The target is a DOD-type homing endonuclease domain-containing protein from Actinomycetes.

Target sequence: MFPQHGPGRKHLRKIELTDWQREIVAKYPEQLLRGLFHSDGCRFVNWASKPGRDKRYYYVRYLFSNKSDDIRNILTDALDLLGIAWRRPRWDHIAVSRKDAVGVLDGFVGPKS

Starting antibody Fv, each chain numbered sequentially: VH: QVQLQESGPGLVKPSETLSLTCTVSGFLVSDHLWHWVRQAPGKGLEWLGVIFRRENTFYNTPFTSRLTISVDTSKNQFSLKLSSVTAADTAVYYCARVDNQYFDHWGQGTLVTVSS VL: EIVLTQSPDFQSVTPKEKVTITCRASQSIGTVLHWYQQKPDQSPKLLIKHASELASGIPSRFSGSGSGTDFTLTINSLEAEDAATYYCQQLKYLPITFGQGTKLEIK

The two are predicted to dock like this:
């Protein structure tokens, strides 16, 4: 059982975790994104076609799914800091689909290892 | 196009709180990262802090105990409060936007003098 | 925090000459290094983004190069209106830092 029963110890732990999260976004945004996408995201190849051409245009999309507002906000803060465009296709999803933004993520997310 | 305009008192007494507002036009304040930068007379540029789109903040180390950056989405503004000022806080204060990791828009700057 | 050290602090130059300003980072920042020009009583103006990309509306006599820790801003044929203070800036890591500035004056 937790030895401390007041809001003080819970409040202190929350403050320390928040400060640690801010430090990670500030110092290690690429490593943070790599970890988050590997744990709760995916990279997949999709395709589309345009009328009038015998062509599939293949494109890459990163998708991140998490129901925690805090986790999604940490992800988007790191994306914003690195200038990586994102969209919110659903309330609990963050997507990166622009070719230039995917290219930046490809530089450090990579396959799971 | 995006325009930024600082406003606030140009004179602040020592130990009081310096308070500035940046009015944003051309973009929604909720869509971008907003920064404060200052420049003491004859000196270089000093970054103060950032407010992210979800209103998290990160402040430069010397200012963590004195600085507050906040947003008012209804007025499309963001603000700076710097408490317990001294003469060393005399500077031109700029609000600015970062896009793609560089400052692409700056306000005109406003001189704040800390004096008795 | 990343320290950016510019060289020189000050230079008096003759028009039409080539000017080179350097910026050295205390650790690698890739190409996340930008250059600004600031004239007296004005806000900084973006010149070069991401080490080497010319910002919109900036004359082609300005160029930038470098990656990692060593970066260079070059003015190939100095014009009188180029008298200003020049700053490098990084945002690879927070806190954002600037070089101390390089002041160019016209002889």

All structures and outcomes here are computed rather than measured, so read every binding effect as a prediction.

Does swapping L to Y at heavy position 33, R to K at 54 and T to I at 57 improve on the starting design? No, predicted binding declines. Originally, heavy L33 rests against target D80 and heavy R54 hydrogen-bonds to target N73. The variant cannot be placed reliably, so the cause is unclear.

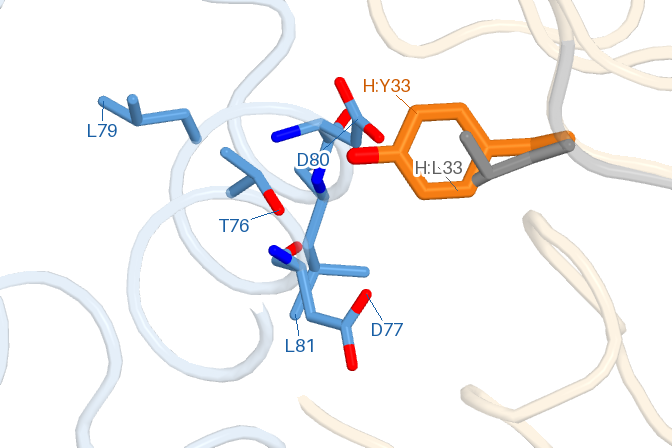
L to Y at heavy position 33 is overlaid on the earlier pose near target D77 and D80, with the old side chain gray, the new one orange and target residues blue. Here and below, any dashes link polar atoms that lie close in one sampled model; only those that persist from model to model count as bonds in the text.

What happens to binding with L to F at light position 94? It is predicted to stay put, and the start remains the incumbent. Like leucine, the ring touches target A26 and L81, and it adds P29. The pose shifts, trading hydrogen bonds to target A26 and D77 for links to G83 and R98, perhaps an even exchange.

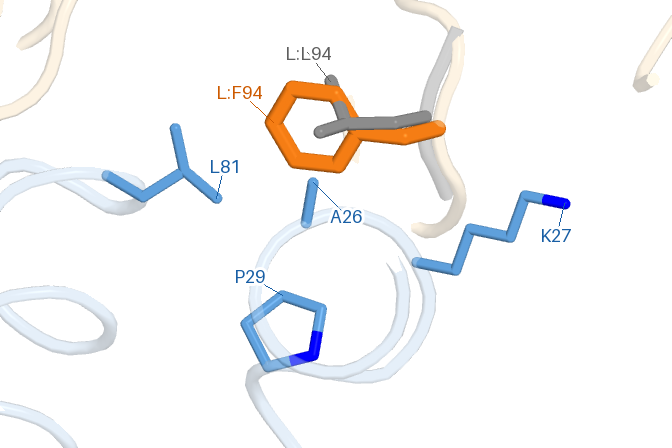
L to F at light position 94 appears in the new pose beside target A26, P29 and L81.

L to K at heavy position 33 with N to D at 56: keep or toss? Toss; modelled binding worsens sharply. Heavy L33 had touched target D80, and heavy N56 had hydrogen-bonded to target D77. An aspartate could repel D77, but without a dependable pose neither swap can be blamed.

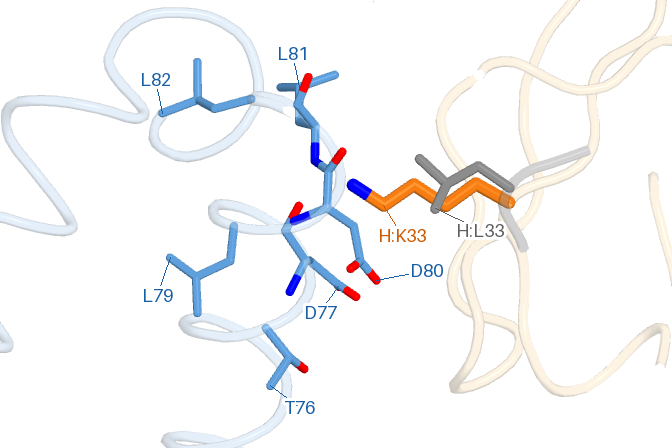
L to K at heavy position 33 is overlaid on the earlier pose near target D77 and D80.

Is F to L at heavy position 52 predicted to bind more strongly? Yes, it appears so, and this becomes the incumbent. Phenylalanine lay against target D77, whereas leucine reaches D77, D80 and L81. The smaller, flexible side chain may let the surfaces settle together. In the shifted pose, heavy F58 meets target L81 and heavy N100 bonds to target D100, though hydrogen bonds to target N73 and A26 disappear.

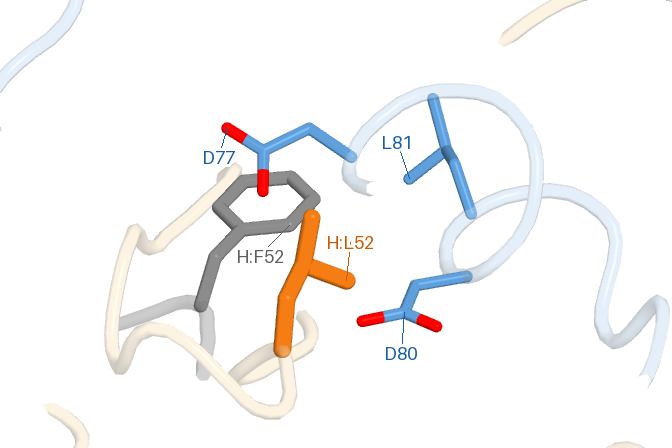
F to L at heavy position 52 is shown with target D77, D80 and L81.

Does V to D at heavy position 98 make a weaker or stronger partner? Weaker, the prediction suggests. Valine only grazes target L82 and G83, and aspartate finds no lasting partner. Heavy Q101 gains a hydrogen bond, but heavy L52 loses target D80 and heavy N100 its bond to target D100, so the charge may unsettle the loop.

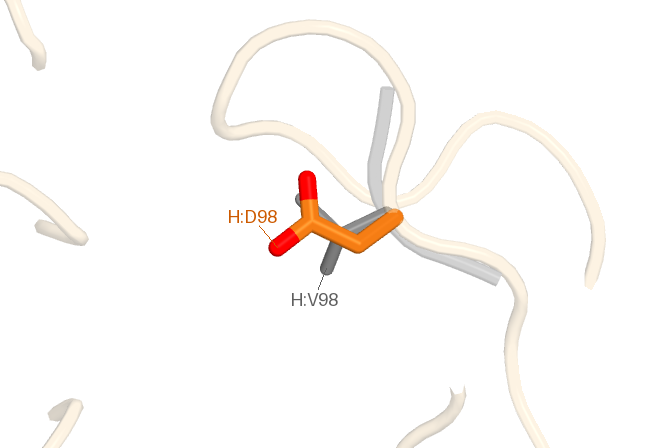
V to D at heavy position 98 appears in the new pose, with no target residue close enough to draw.

Would E to Y at heavy position 55, N to F at 56 and Q to L at 101 help or hurt? Hurt, and badly, by prediction. In the incumbent, heavy E55 pairs with target K14, while heavy N56 and Q101 hydrogen-bond to target D77 and E30 respectively. Phenylalanine and leucine side chains cannot supply those bonds, a possible cause, though no trustworthy pose emerges.

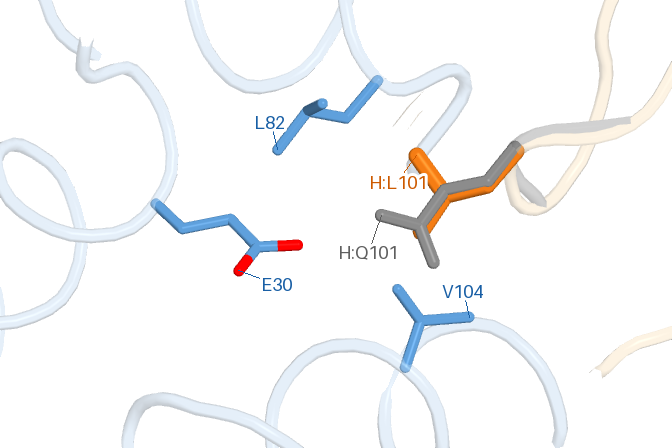
Q to L at heavy position 101 is overlaid on the earlier pose near target E30, L82 and V104.

Compared with the incumbent, does L to T at heavy position 52 improve binding? No, computed binding declines. Threonine hydrogen-bonds to target D77 and still touches D80, but no longer reaches L81. Even with heavy R54 regaining its bond to target N73, polar gains seem not to repay leucine's broader nonpolar contact.

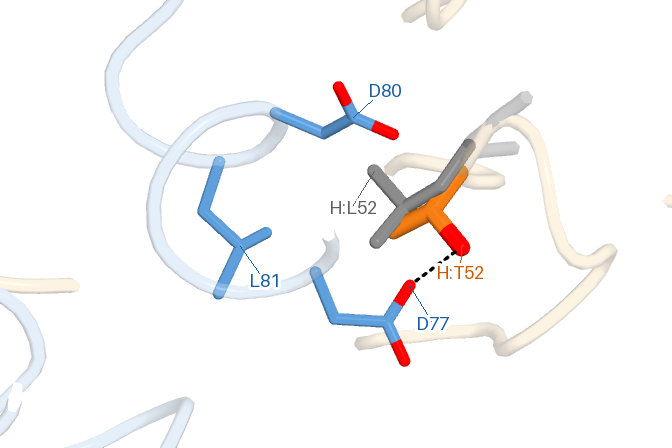
L to T at heavy position 52 is shown with target D77, D80 and L81.

What follows from L to W at heavy position 33, L to K at 52 and T to Q at 57? Predicted binding decreases steeply. Tryptophan spreads over target D77, D80 and L81, lysine forms salt bridges with both aspartates, and glutamine keeps the backbone bond to target R22. However, the pose moves, and heavy R53 and R54 lose their own bridges to those aspartates. The new contacts may displace better ones.

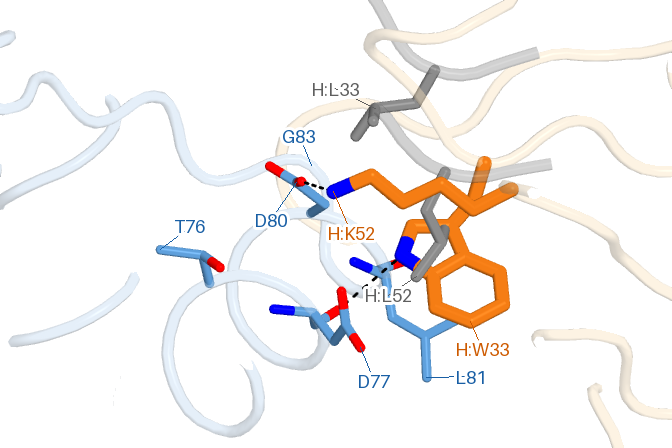
L to W at heavy position 33 and L to K at 52 appear with target D77, D80 and L81.

R to Y at heavy position 54: keep or toss? Toss; expected binding worsens. In the incumbent, arginine forms a salt bridge with target D77 and bonds to the I15 backbone. Tyrosine keeps contact with target N73 and adds W86 and a hydrogen bond to R88, which apparently cannot replace arginine's links.

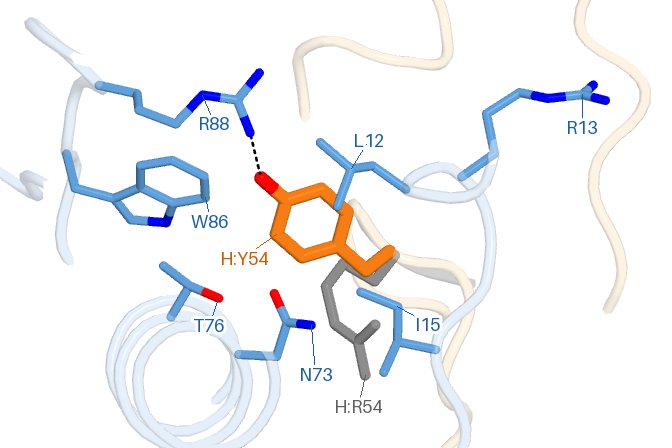
R to Y at heavy position 54 is shown among target I15, N73, W86 and R88.

Is L to D at light position 91 predicted to bind more strongly? No, it appears to bind more weakly. Leucine sits against target L82, while aspartate only skims L81 and L82. A charged group is probably a poor match for this greasy patch.

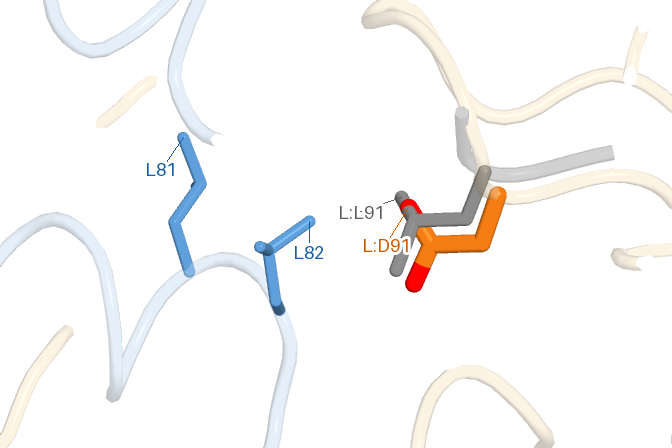
L to D at light position 91 is shown beside target L81 and L82.

Do T to P at heavy position 57, F to I at heavy 58 and L to I at light 91 make a weaker or stronger partner? Far weaker, as modelled. In the incumbent, heavy T57 bonds through its backbone to target R22, heavy F58 covers target R22, V25, A26 and L81, and light L91 meets target L82. Proline might distort the backbone and isoleucine might fit poorly, but the variant's placement is too uncertain to tell.

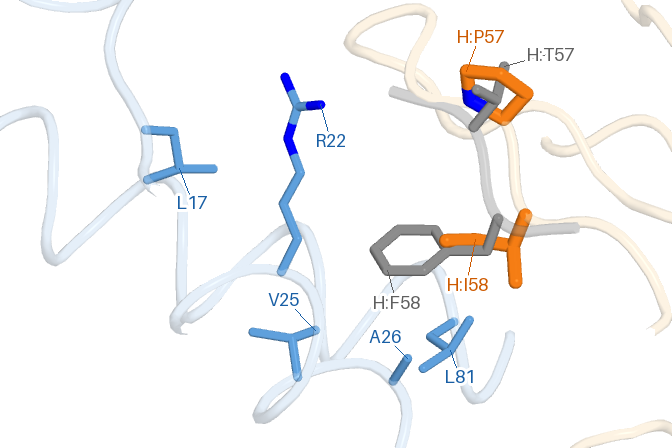
T to P at heavy position 57 and F to I at 58 appear with target R22, V25 and A26.

Would F to Y at heavy position 58 with Y to R at light position 93 help or hurt? Help, by a large predicted margin, and both swaps enter the incumbent. Light R93 leans on target K27, which the old tyrosine hardly reached, and light L94 regains its backbone bond to target A26. Yet like charges now sit close, and heavy Y58 keeps target R22 and A26 but loses V25 and L81. The contacts do not fully explain the gain, and neither swap is tested alone.

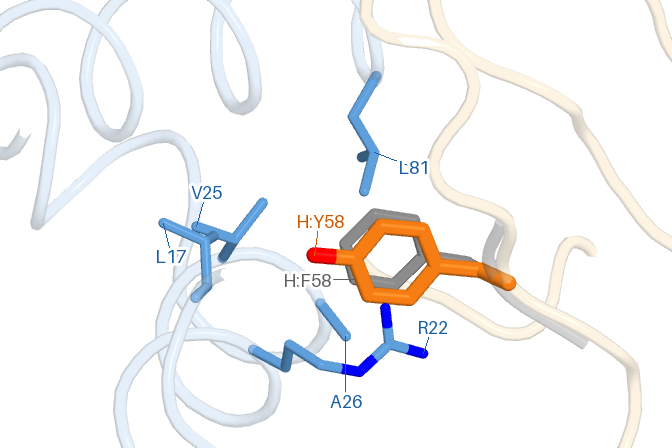
F to Y at heavy position 58 is shown with target R22, V25, A26 and L81.

Against the incumbent, does R to Q at heavy position 54 improve binding? No, predicted binding declines greatly. Glutamine still touches target N73 but gives up the D77 salt bridge and the I15 bond. Despite some gains elsewhere, hydrogen bonds to target D100 and E30 also vanish. As in the round with tyrosine here, losing the positive charge seems costly.

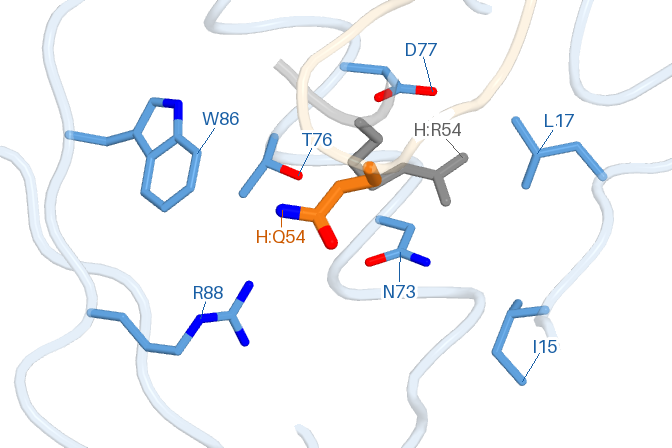
R to Q at heavy position 54 is shown with target I15, N73 and D77.

What happens with L to A at heavy position 33, E to Q at 55 and Q to Y at 101? Computed binding increases, and all three carry forward. Alanine still touches target D80, while heavy Q55 gives up the salt bridge to target K14. Heavy Y101 preserves the hydrogen bonds to target E30 and L82 and adds packing against E30 and V104. That fuller fit may help, though this round cannot separate the swaps.

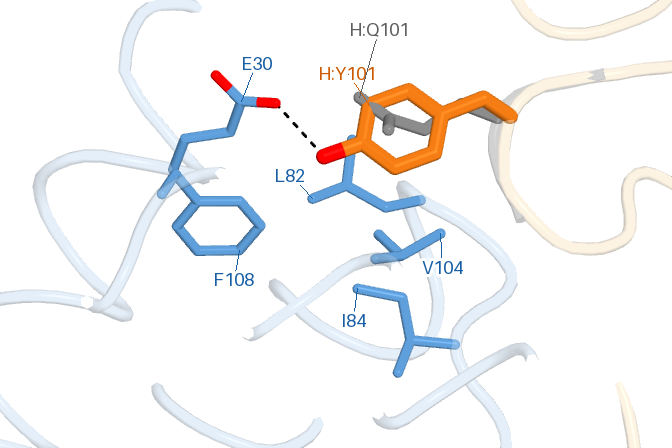
Q to Y at heavy position 101 is shown among target E30, L82 and V104.

K to N at light position 92: keep or toss? Either; predicted binding is about the same, so the incumbent stays. Lysine forms a salt bridge with target E30, whereas asparagine merely brushes target P29. The bridge may add little, perhaps because heavy Y101 also engages that glutamate.

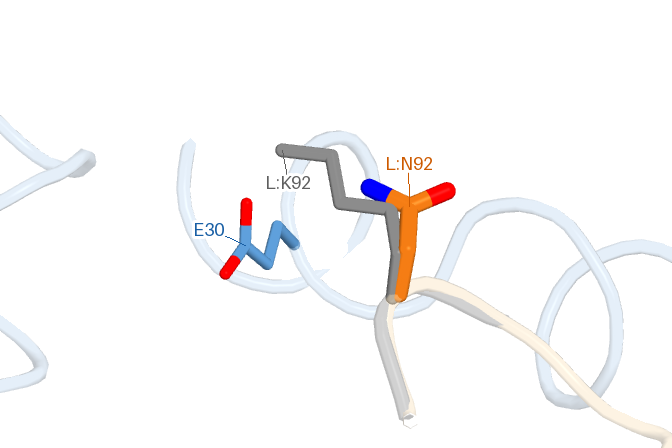
K to N at light position 92 is shown beside target E30.

The best design overall, predicted to bind far better than the start, carries heavy A33, L52, Q55, Y58 and Y101 with light R93.

Its sequence: VH: QVQLQESGPGLVKPSETLSLTCTVSGFLVSDHAWHWVRQAPGKGLEWLGVILRRQNTYYNTPFTSRLTISVDTSKNQFSLKLSSVTAADTAVYYCARVDNYYFDHWGQGTLVTVSS VL: EIVLTQSPDFQSVTPKEKVTITCRASQSIGTVLHWYQQKPDQSPKLLIKHASELASGIPSRFSGSGSGTDFTLTINSLEAEDAATYYCQQLKRLPITFGQGTKLEIK

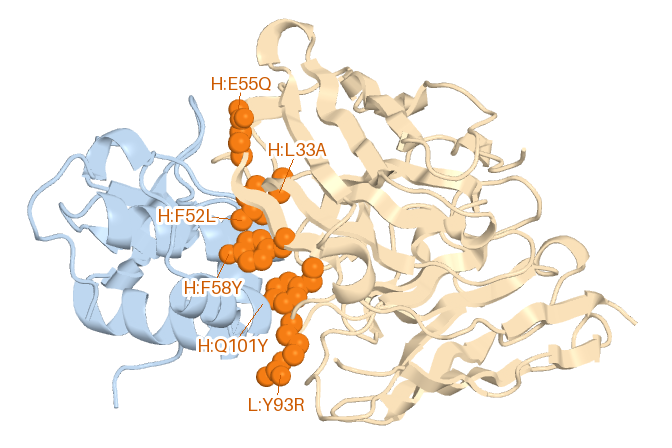
The final complex shows the target in pale blue, the binder in pale orange and side chains that differ from the start as orange spheres.

Around the target's acidic D77 and D80, the predictions favor arginines at heavy 53 and 54, a neutral hydrogen-bond donor at heavy 56, and leucine at heavy 52 over phenylalanine or threonine. A small residue suffices at heavy 33. Against target A26, L81 and L82, they favor nonpolar side chains at light 91 and 94. Tyrosines at heavy 58 and 101 and arginine at light 93 belong to favored combinations, with heavy N100 adding hydrogen bonds to target G83 and D100. Light 92 can do without its charge.

The predictions argue against neutral replacements at heavy 54 and aspartate at light 91 or heavy 98. Less certainly, they also disfavor crowding heavy 33 and 52 with bulky or charged side chains, even when these make new contacts.